Side-chain edits in a minibinder against a DUF4468 domain-containing protein

A proline, set in a strand just ahead of a short helix, marked the site on the target, a DUF4468 domain-containing protein from a Flavobacteriales bacterium. The binder was a 64-residue minibinder. Nothing was tested at the bench: all structures and all changes in binding came from computation.

Target sequence: MRFIALMLIASIPFAVMAQKKKDELSWPAMEVDSKSNLITYSEVPEVANVSAQELYDRAMKWGSGHYKNFAEKLRKQDKENGEMEIFARFPFYAYDKKGNKTTSQQGLAQYTMTIKFRDGRYKYTVTDLNFKASSYQPLEAWLDREDPNAENHSYYLTDIDAEIRNTINSMKEAISKADEKSSDDW

Starting binder sequence: MVPDFTFSFTIPVDEELAERIAREFEARGITAKLYPARNGDRRWYYFRLRFPDGVYASLWLYVR

The two are predicted to dock like this:
């Protein structure tokens, strides 16, 4: 009785500290698709008066400038049907106990981006987010805010979300631009 | 958190069977969180398992 009560009482400050820290964590606004239950970024941007084939070519040009060795990232390259699939990885870094980002690589995040083109618009979908270690772990496991490692997961997801959104914004900017003006312009 | 044990199997499994497996773990007092995952044409079901004694395991069921 007394020893059980002492152990329960001694654990209260630790539990309170853990709960307070979890309540202070900042989490990225990552959407989970209700059908697949996967973290998913998706949009159908419009680009008026640009053919599907031209949109595809702009995306290929963007990818060649954005990725090192872009050809190695392309899982599907189907200009005839206006479809491409990109598989890419990027590092994320460990955080110290003070919450500061370090230069020590914690791992590689990976994603699949599918882009489908139609005249005047395209649909991108970024999903299949995984952490590569000895085996692949889906990043959806890191959405559990009750996990004992939630603090680190919140840091990693914040950085990963920022990198994915930066990639998407870079792509959208490039696809929205017209080609360079002709040098024959009077 | 690093799991105490990791397991992987390649079996004929779909979402319905994976959910049934999760319920079987729960019936035995093992907390099971199920995460479907994909990489290209490959699919698998990732389980995070927490046993009553606090042991933590990760389980991958790769779709055959």
């Amino acid at each position: 009785m007394r020893f059980i009560a002492l152990m329960l009482i001694a654990s209260i400050p630790f539990a309170v500290m853990a709960q307070k820290k979890k309540d202070e964590l900042s989490w990225p606004a990552m959407e989970v698709d209700s059908k697949s239950n996967l973290i998913t970024y998706s949009e159908v941007p419009e680009v008026a008066n640009v053919s599907a084939q031209e949109l595809y070519d702009r995306a290929m040009k963007w990818g060649s400038g954005h990725y090192k060795n872009f050809a190695e990232k392309l899982r599907k390259q189907d200009k005839e049907n206006g479809e491409m699939e990109i598989f890419a990885r990027f590092p994320f870094y460990a955080y110290d106990k003070k919450g500061n980002k370090t230069t020590s690589q914690q791992g590689l995040a990976q994603y699949t981006m599918t882009i489908k083109f139609r005249d005047g618009r395209y649909k991108y979908t970024v999903t299949d987010l995984n952490f590569k270690a000895s085996s692949y772990q889906p990043l959806e496991a890191w959405l559990d805010r009750e996990d004992p490692n939630a603090e680190n997961h919140s840091y990693y997801l914040t950085d990963i979300d920022a990198e994915i959104r930066n990639t998407i914004n870079s792509m959208k900017e490039a696809i929205s631009k017209a080609d360079e003006k002709s040098s024959d312009d009077w | 958190m690093v799991p105490d044990f990791t397991f992987s199997f390649t079996i004929p499994v779909d979402e319905e069977l994976a959910e049934r497996i999760a319920r079987e773990f729960e019936a035995r007092g093992i907390t099971a969180k199920l995460y479907p995952a994909r990489n290209g044409d490959r699919r698998w079901y990732y389980f995070r398992l927490r046993f009553p004694d606090g042991v933590y395991a990760s389980l991958w069921l790769y779709v055959r």

That proline, target P138, was touched by binder A37 and Y46. Binder Y35 lay against the target's helix, W44 and W60 met its strand residues, and K33 and R48 paired with aspartates in a target loop. Each candidate was made from, and compared with, the working design, meaning the best so far. Edits always refer to the binder, and residues numbered above 64 belong to the target.

Candidate 1 carried T6→S + G40→E. T6, in the first strand, had no stable target contact, and the loop residue G40 only grazed target R75. Predicted affinity decreased. No reliable bound arrangement emerged, so the contacts offered no explanation, and the starting design remained the working design.

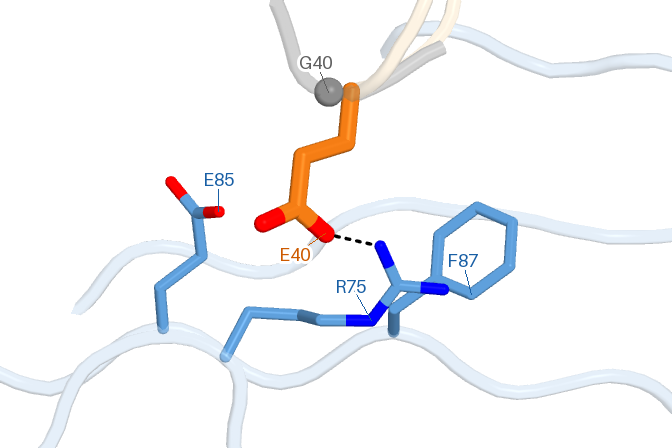
G40→E near target R75, E85 and F87, with the old side chain gray, the new one orange and target residues blue, as in all close-ups. The close-ups each come from a single predicted structure, whose polar contacts are dashed; some don't hold up in repeat predictions, and the text doesn't count them.

Candidate 2 combined N39→I + R48→Y. N39, in the second strand, hydrogen-bonded to target R75 and rested on F87. R48, in the third, bonded to the A141 backbone and formed a salt bridge with D147. The pair was predicted to be damaging, and the binder's placement became uncertain. Isoleucine has no side-chain hydrogen-bonding group and tyrosine no positive charge, so either loss may have contributed.

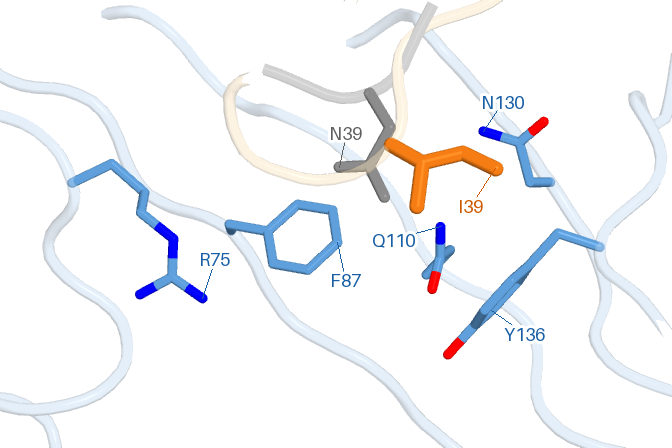
N39→I with target R75, F87, Q110, N130 and Y136.

Candidate 3 joined G40→E + W44→Y. G40 again barely reached target R75, while W44, in the third strand, lay against N130 and Y136. This was expected to be a much stronger binder, and it became the working design. E40 formed a salt bridge with R75 and leaned on F87, and Y44 hydrogen-bonded to N130 and covered P138. Binder N39 left R75 and F87 for a hydrogen bond to Q110 and contact with Y136. A complementary charge and a ring bearing a hydroxyl plausibly both helped. Since G40→E also appeared in candidate 1, its effect seemed to depend on the accompanying edit.

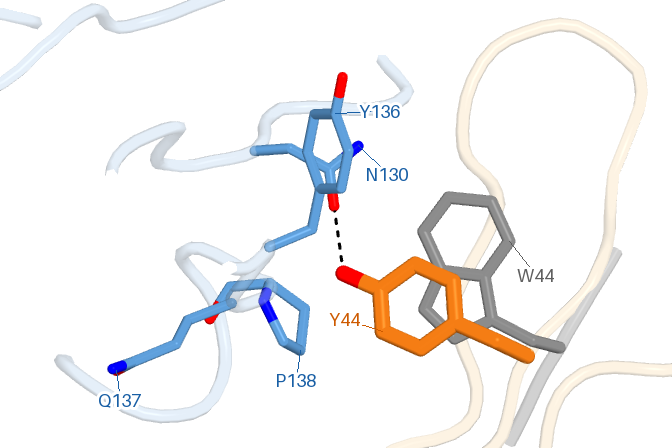
W44→Y beside target N130, Y136, Q137 and P138.

In candidate 4, P36→Y + R38→I altered the second strand. Binder P36 just brushed target L38, and binder R38 rested against D128 while its backbone bonded to N130. Computed binding went down sharply, with no dependable placement. Isoleucine may have suited the acidic D128 poorly, or replacing proline may have reshaped the strand.

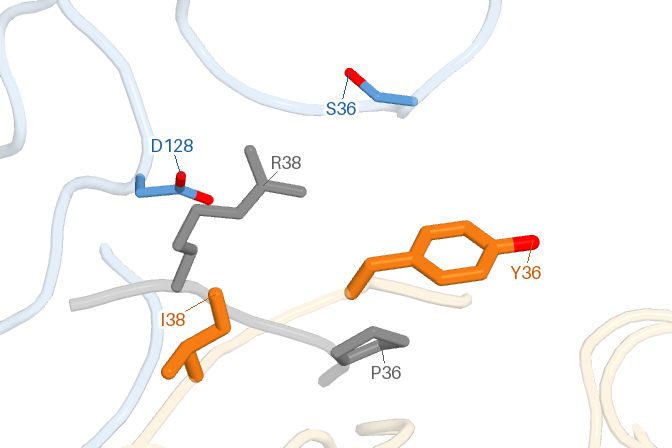
R38→I and P36→Y near target S36 and D128.

Candidate 5 introduced E40→V + Y44→L. E40 paired with target R75 and touched F87, and Y44 bonded to N130 and lay on P138. Predicted affinity decreased greatly, and the complex could not be modelled with confidence. These aliphatic side chains could supply neither the salt bridge nor the hydrogen bond, suggesting that hydrophobic bulk alone was insufficient here.

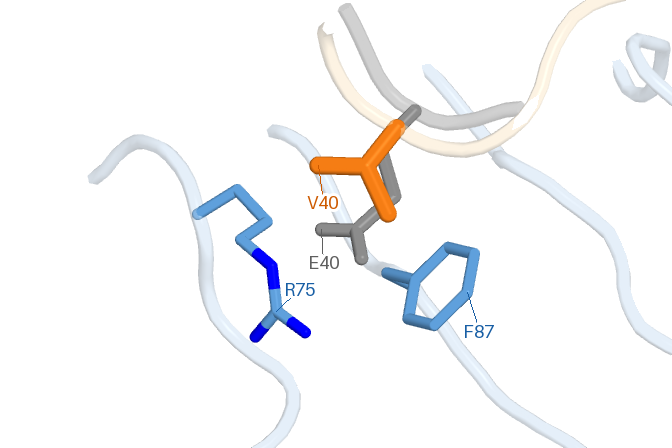
E40→V, overlaid on the working design's pose, with target R75 and F87.

Candidate 6 contained R38→F + Y44→R. R38 contacted target D128 and, through its backbone, N130, while Y44 engaged N130 and P138. The result was expected to be a far weaker binder, and its position on the target was unresolved. Losing the ring over P138 was one possible cause, and placing a nonpolar ring near D128 another.

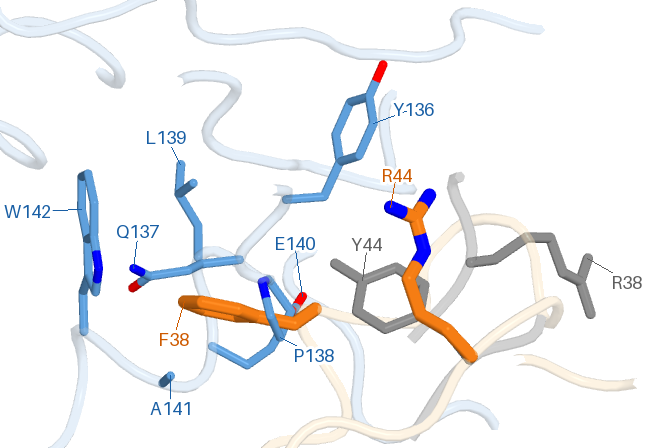
Y44→R and R38→F, overlaid on the working design's pose, with target Y136 through W142.

Candidate 7 paired I11→V in the first strand with S58→N in the fourth. Neither original residue touched the target consistently. The edits were predicted to be highly damaging and left no trustworthy bound structure. Interface contacts did not explain this, although an effect on the binder's own sheet was conceivable.

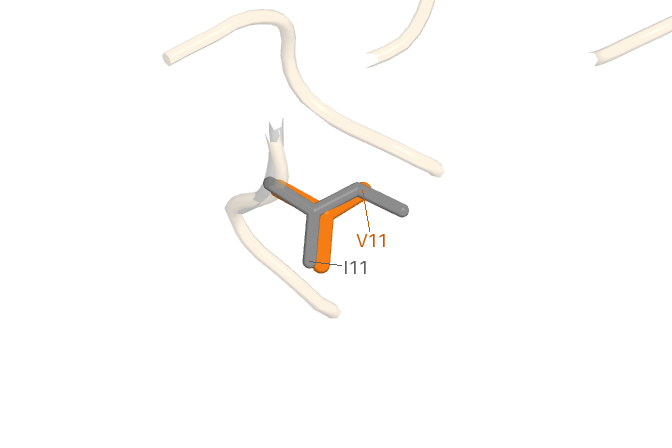
I11→V, overlaid on the working design's pose, with no target residue close enough to draw.

Candidate 8 bore Y35→V + R48→Q. Y35, in the second strand, lay against target E140 and A141, and R48 engaged the A141 backbone and D147. Computed binding went down steeply, and no clear binding mode was found. Valine probably covered less of the helix, and neutral glutamine could not replace a salt bridge.

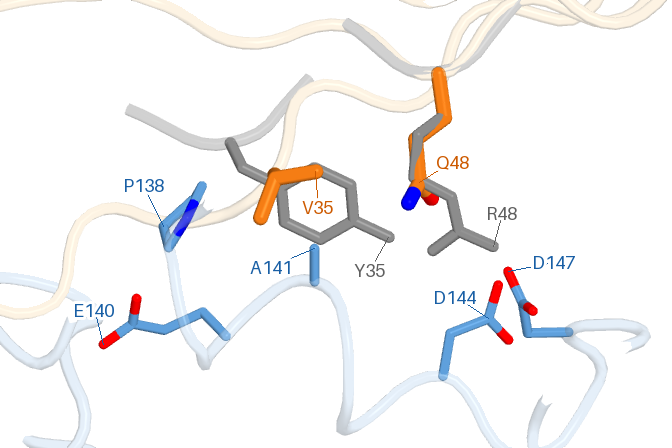
Y35→V and R48→Q, overlaid on the working design's pose, with target P138, E140, A141, D144 and D147.

Candidate 9 was Y35→M + R50→K. Y35 rested on target E140 and A141, whereas R50, in the third strand, scarcely met P148. Predicted affinity again decreased greatly, with the docking uncertain. Flexible methionine may have been a poor substitute for a flat ring against the helix, although the lysine's effect could not be separated.

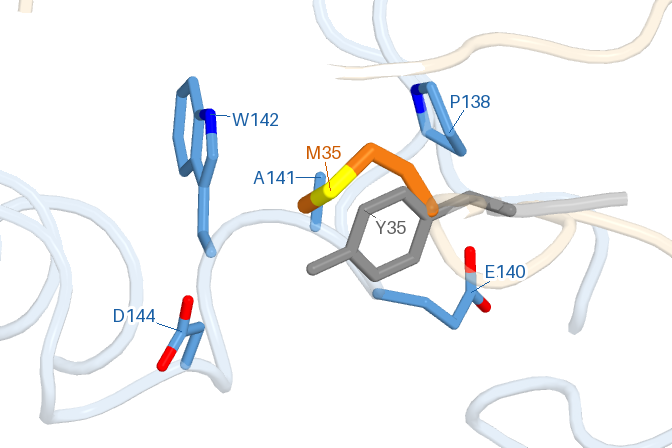
Y35→M, overlaid on the working design's pose, with target P138, E140, A141, W142 and D144.

Candidate 10 brought together M1→E + Y46→F. The terminal M1 touched target P148, and Y46, in the third strand, covered Q137, P138 and A141. Predicted affinity increased, and both edits entered the working design. F46 kept the same partners, suggesting that the ring sufficed without its hydroxyl, while E1 only grazed target F14. The binder shifted: V2 took over at P148, Y35 reached P138, N39 bonded to Y136, and R38 left D128. The gain may have come from this reseating, but could not be assigned to either edit.

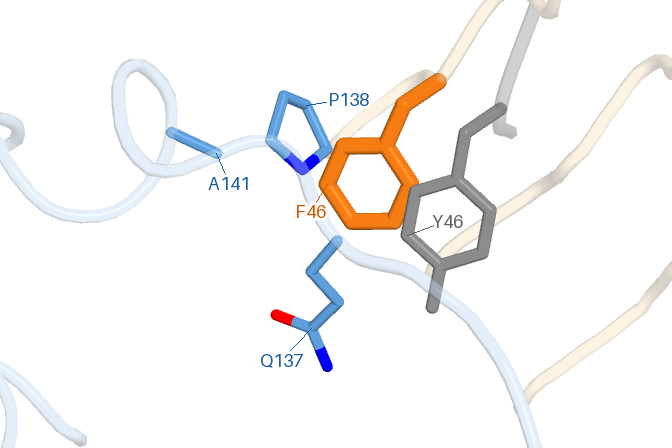
Y46→F against target Q137, P138 and A141.

Candidate 11 carried N39→A + W60→T. N39 hydrogen-bonded to target Q110 and Y136 and lay against the latter. W60, in the fourth strand, covered S135, Y136 and Q137 and bonded to the Y136 backbone. The pair was predicted to be advantageous and was carried forward. A39 nestled against N130 and Y136, and T60 retained the bond to the backbone. The binder moved again, with D4 bonding to target N149, Y44 resting against N130 and Y62 meeting S135. Smaller side chains perhaps let the sheet settle more favorably around Y136.

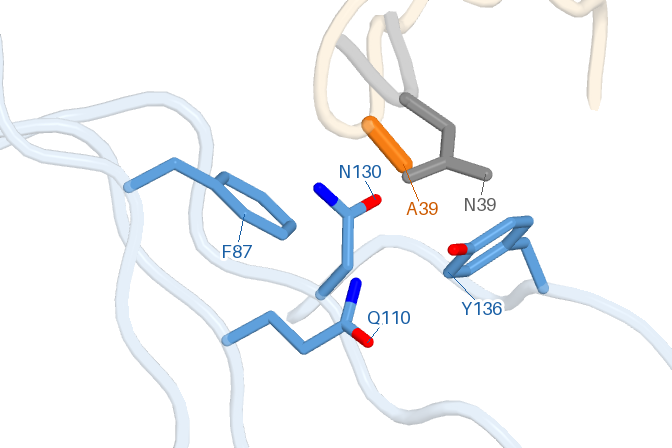
N39→A among target F87, Q110, N130 and Y136.

In candidate 12, K33→R + R48→E changed the residues facing the target's acidic loop. K33, in the second strand, formed a salt bridge with D144, as R48 did with D147. Computed binding went down a long way, without a credible bound arrangement. Arginine preserved the charge at 33, so repulsion between E48 and D147 was the likelier, though unisolated, cause.

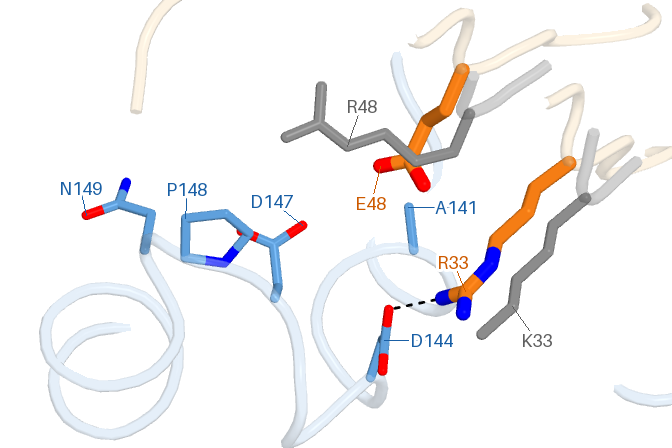
R48→E and K33→R with target A141, D144, D147, P148 and N149.

Candidate 13 combined D4→E + Y44→R. D4, in the first strand, bonded to target N149, and Y44 bonded to N130 while lying against N130, Y136 and P138. This was expected to be a much weaker binder. E4 hardly reached N149. R44 bonded to N130 and the Y136 backbone and touched Y136 and Q137, but left P138. Binder Y56 gained contact with D147, while the K33–D144, F46–A141 and T60–Y136 interactions disappeared. Hydrogen bonding at 44 apparently did not make up for the missing ring, although the longer acid at 4 may also have mattered.

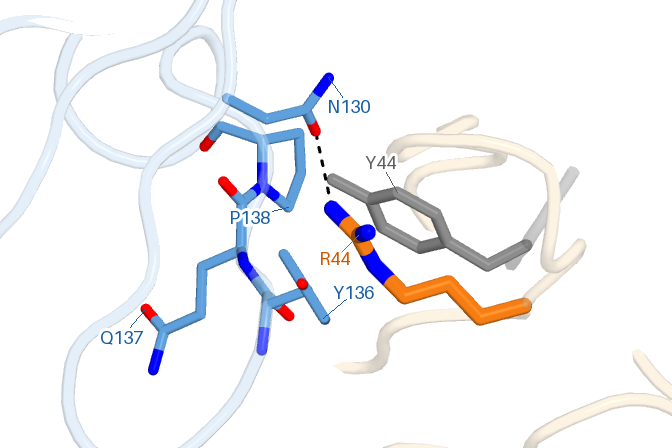
Y44→R beside target N130, Y136, Q137 and P138.

Candidate 14 joined R48→E + Y56→F. R48 paired with target D147, and Y56, in the fourth strand, rested on P148. Predicted affinity decreased substantially, and the binder could not be placed reliably. Charge reversal beside D147 was again the natural suspect, leaving the role of the Y56 hydroxyl unknown.

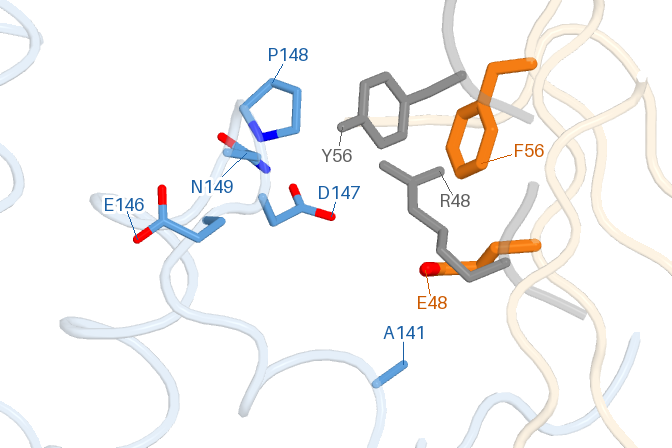
R48→E and Y56→F with target A141, E146, D147, P148 and N149.

Candidate 15 held Y35→R + Y44→A. Y35 spanned target P138, E140 and A141, and Y44 engaged N130, Y136 and P138. The combination was predicted to be severely damaging. R35 kept the tyrosine's partners, but A44 made no lasting contact. The R38 backbone gained a bond to Q110 and T60 one to S135, while Y62 lost S135. The vacated space at 44 was the more evident explanation.

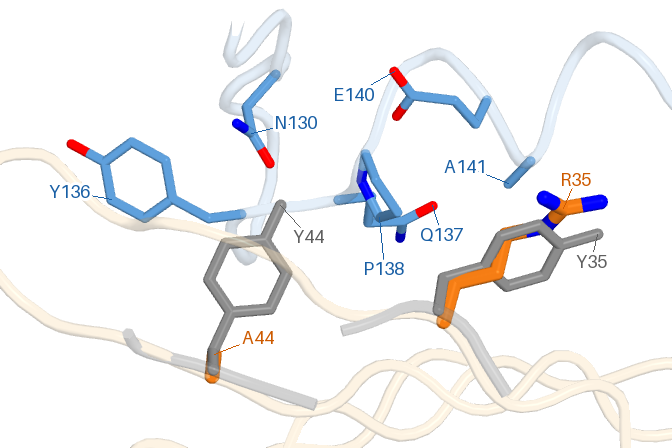
Y35→R and Y44→A with target N130, Y136, Q137, P138, E140 and A141.

Candidate 11 was the best design overall, carrying M1→E + N39→A + G40→E + W44→Y + Y46→F + W60→T. Its interface was modelled with confidence, and it was expected to be a far stronger binder than the starting design.

Final binder sequence: EVPDFTFSFTIPVDEELAERIAREFEARGITAKLYPARAEDRRYYFFRLRFPDGVYASLTLYVR

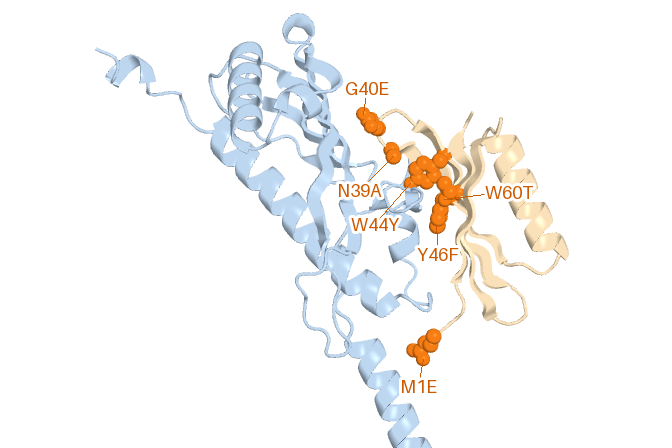
The final complex, with the target pale blue, the binder pale orange and side chains differing from the start as orange spheres.

The predictions favored aromatic rings around target P138: tyrosine at binder position 35 against the helix, phenylalanine at 46, and tyrosine at 44, whose hydroxyl could also reach N130. They favored complementary charges at the edges, with binder E40 facing R75, K33 facing D144 and R48 facing D147. Around target Y136, small residues at 39 and 60 did well together, alongside binder Y62 and the backbone bond from R38 to N130. Binder V2 and Y56 covered P148, and D4 reached N149.

The predictions disfavored candidates that removed the ring at 35 or 44, neutralized or reversed the charge at 48, or placed a hydrophobic residue at 38. Even modest edits away from the interface, at 11 and 58, were unsafe in combination. Because every candidate changed two residues, these preferences remained inferences from pairs.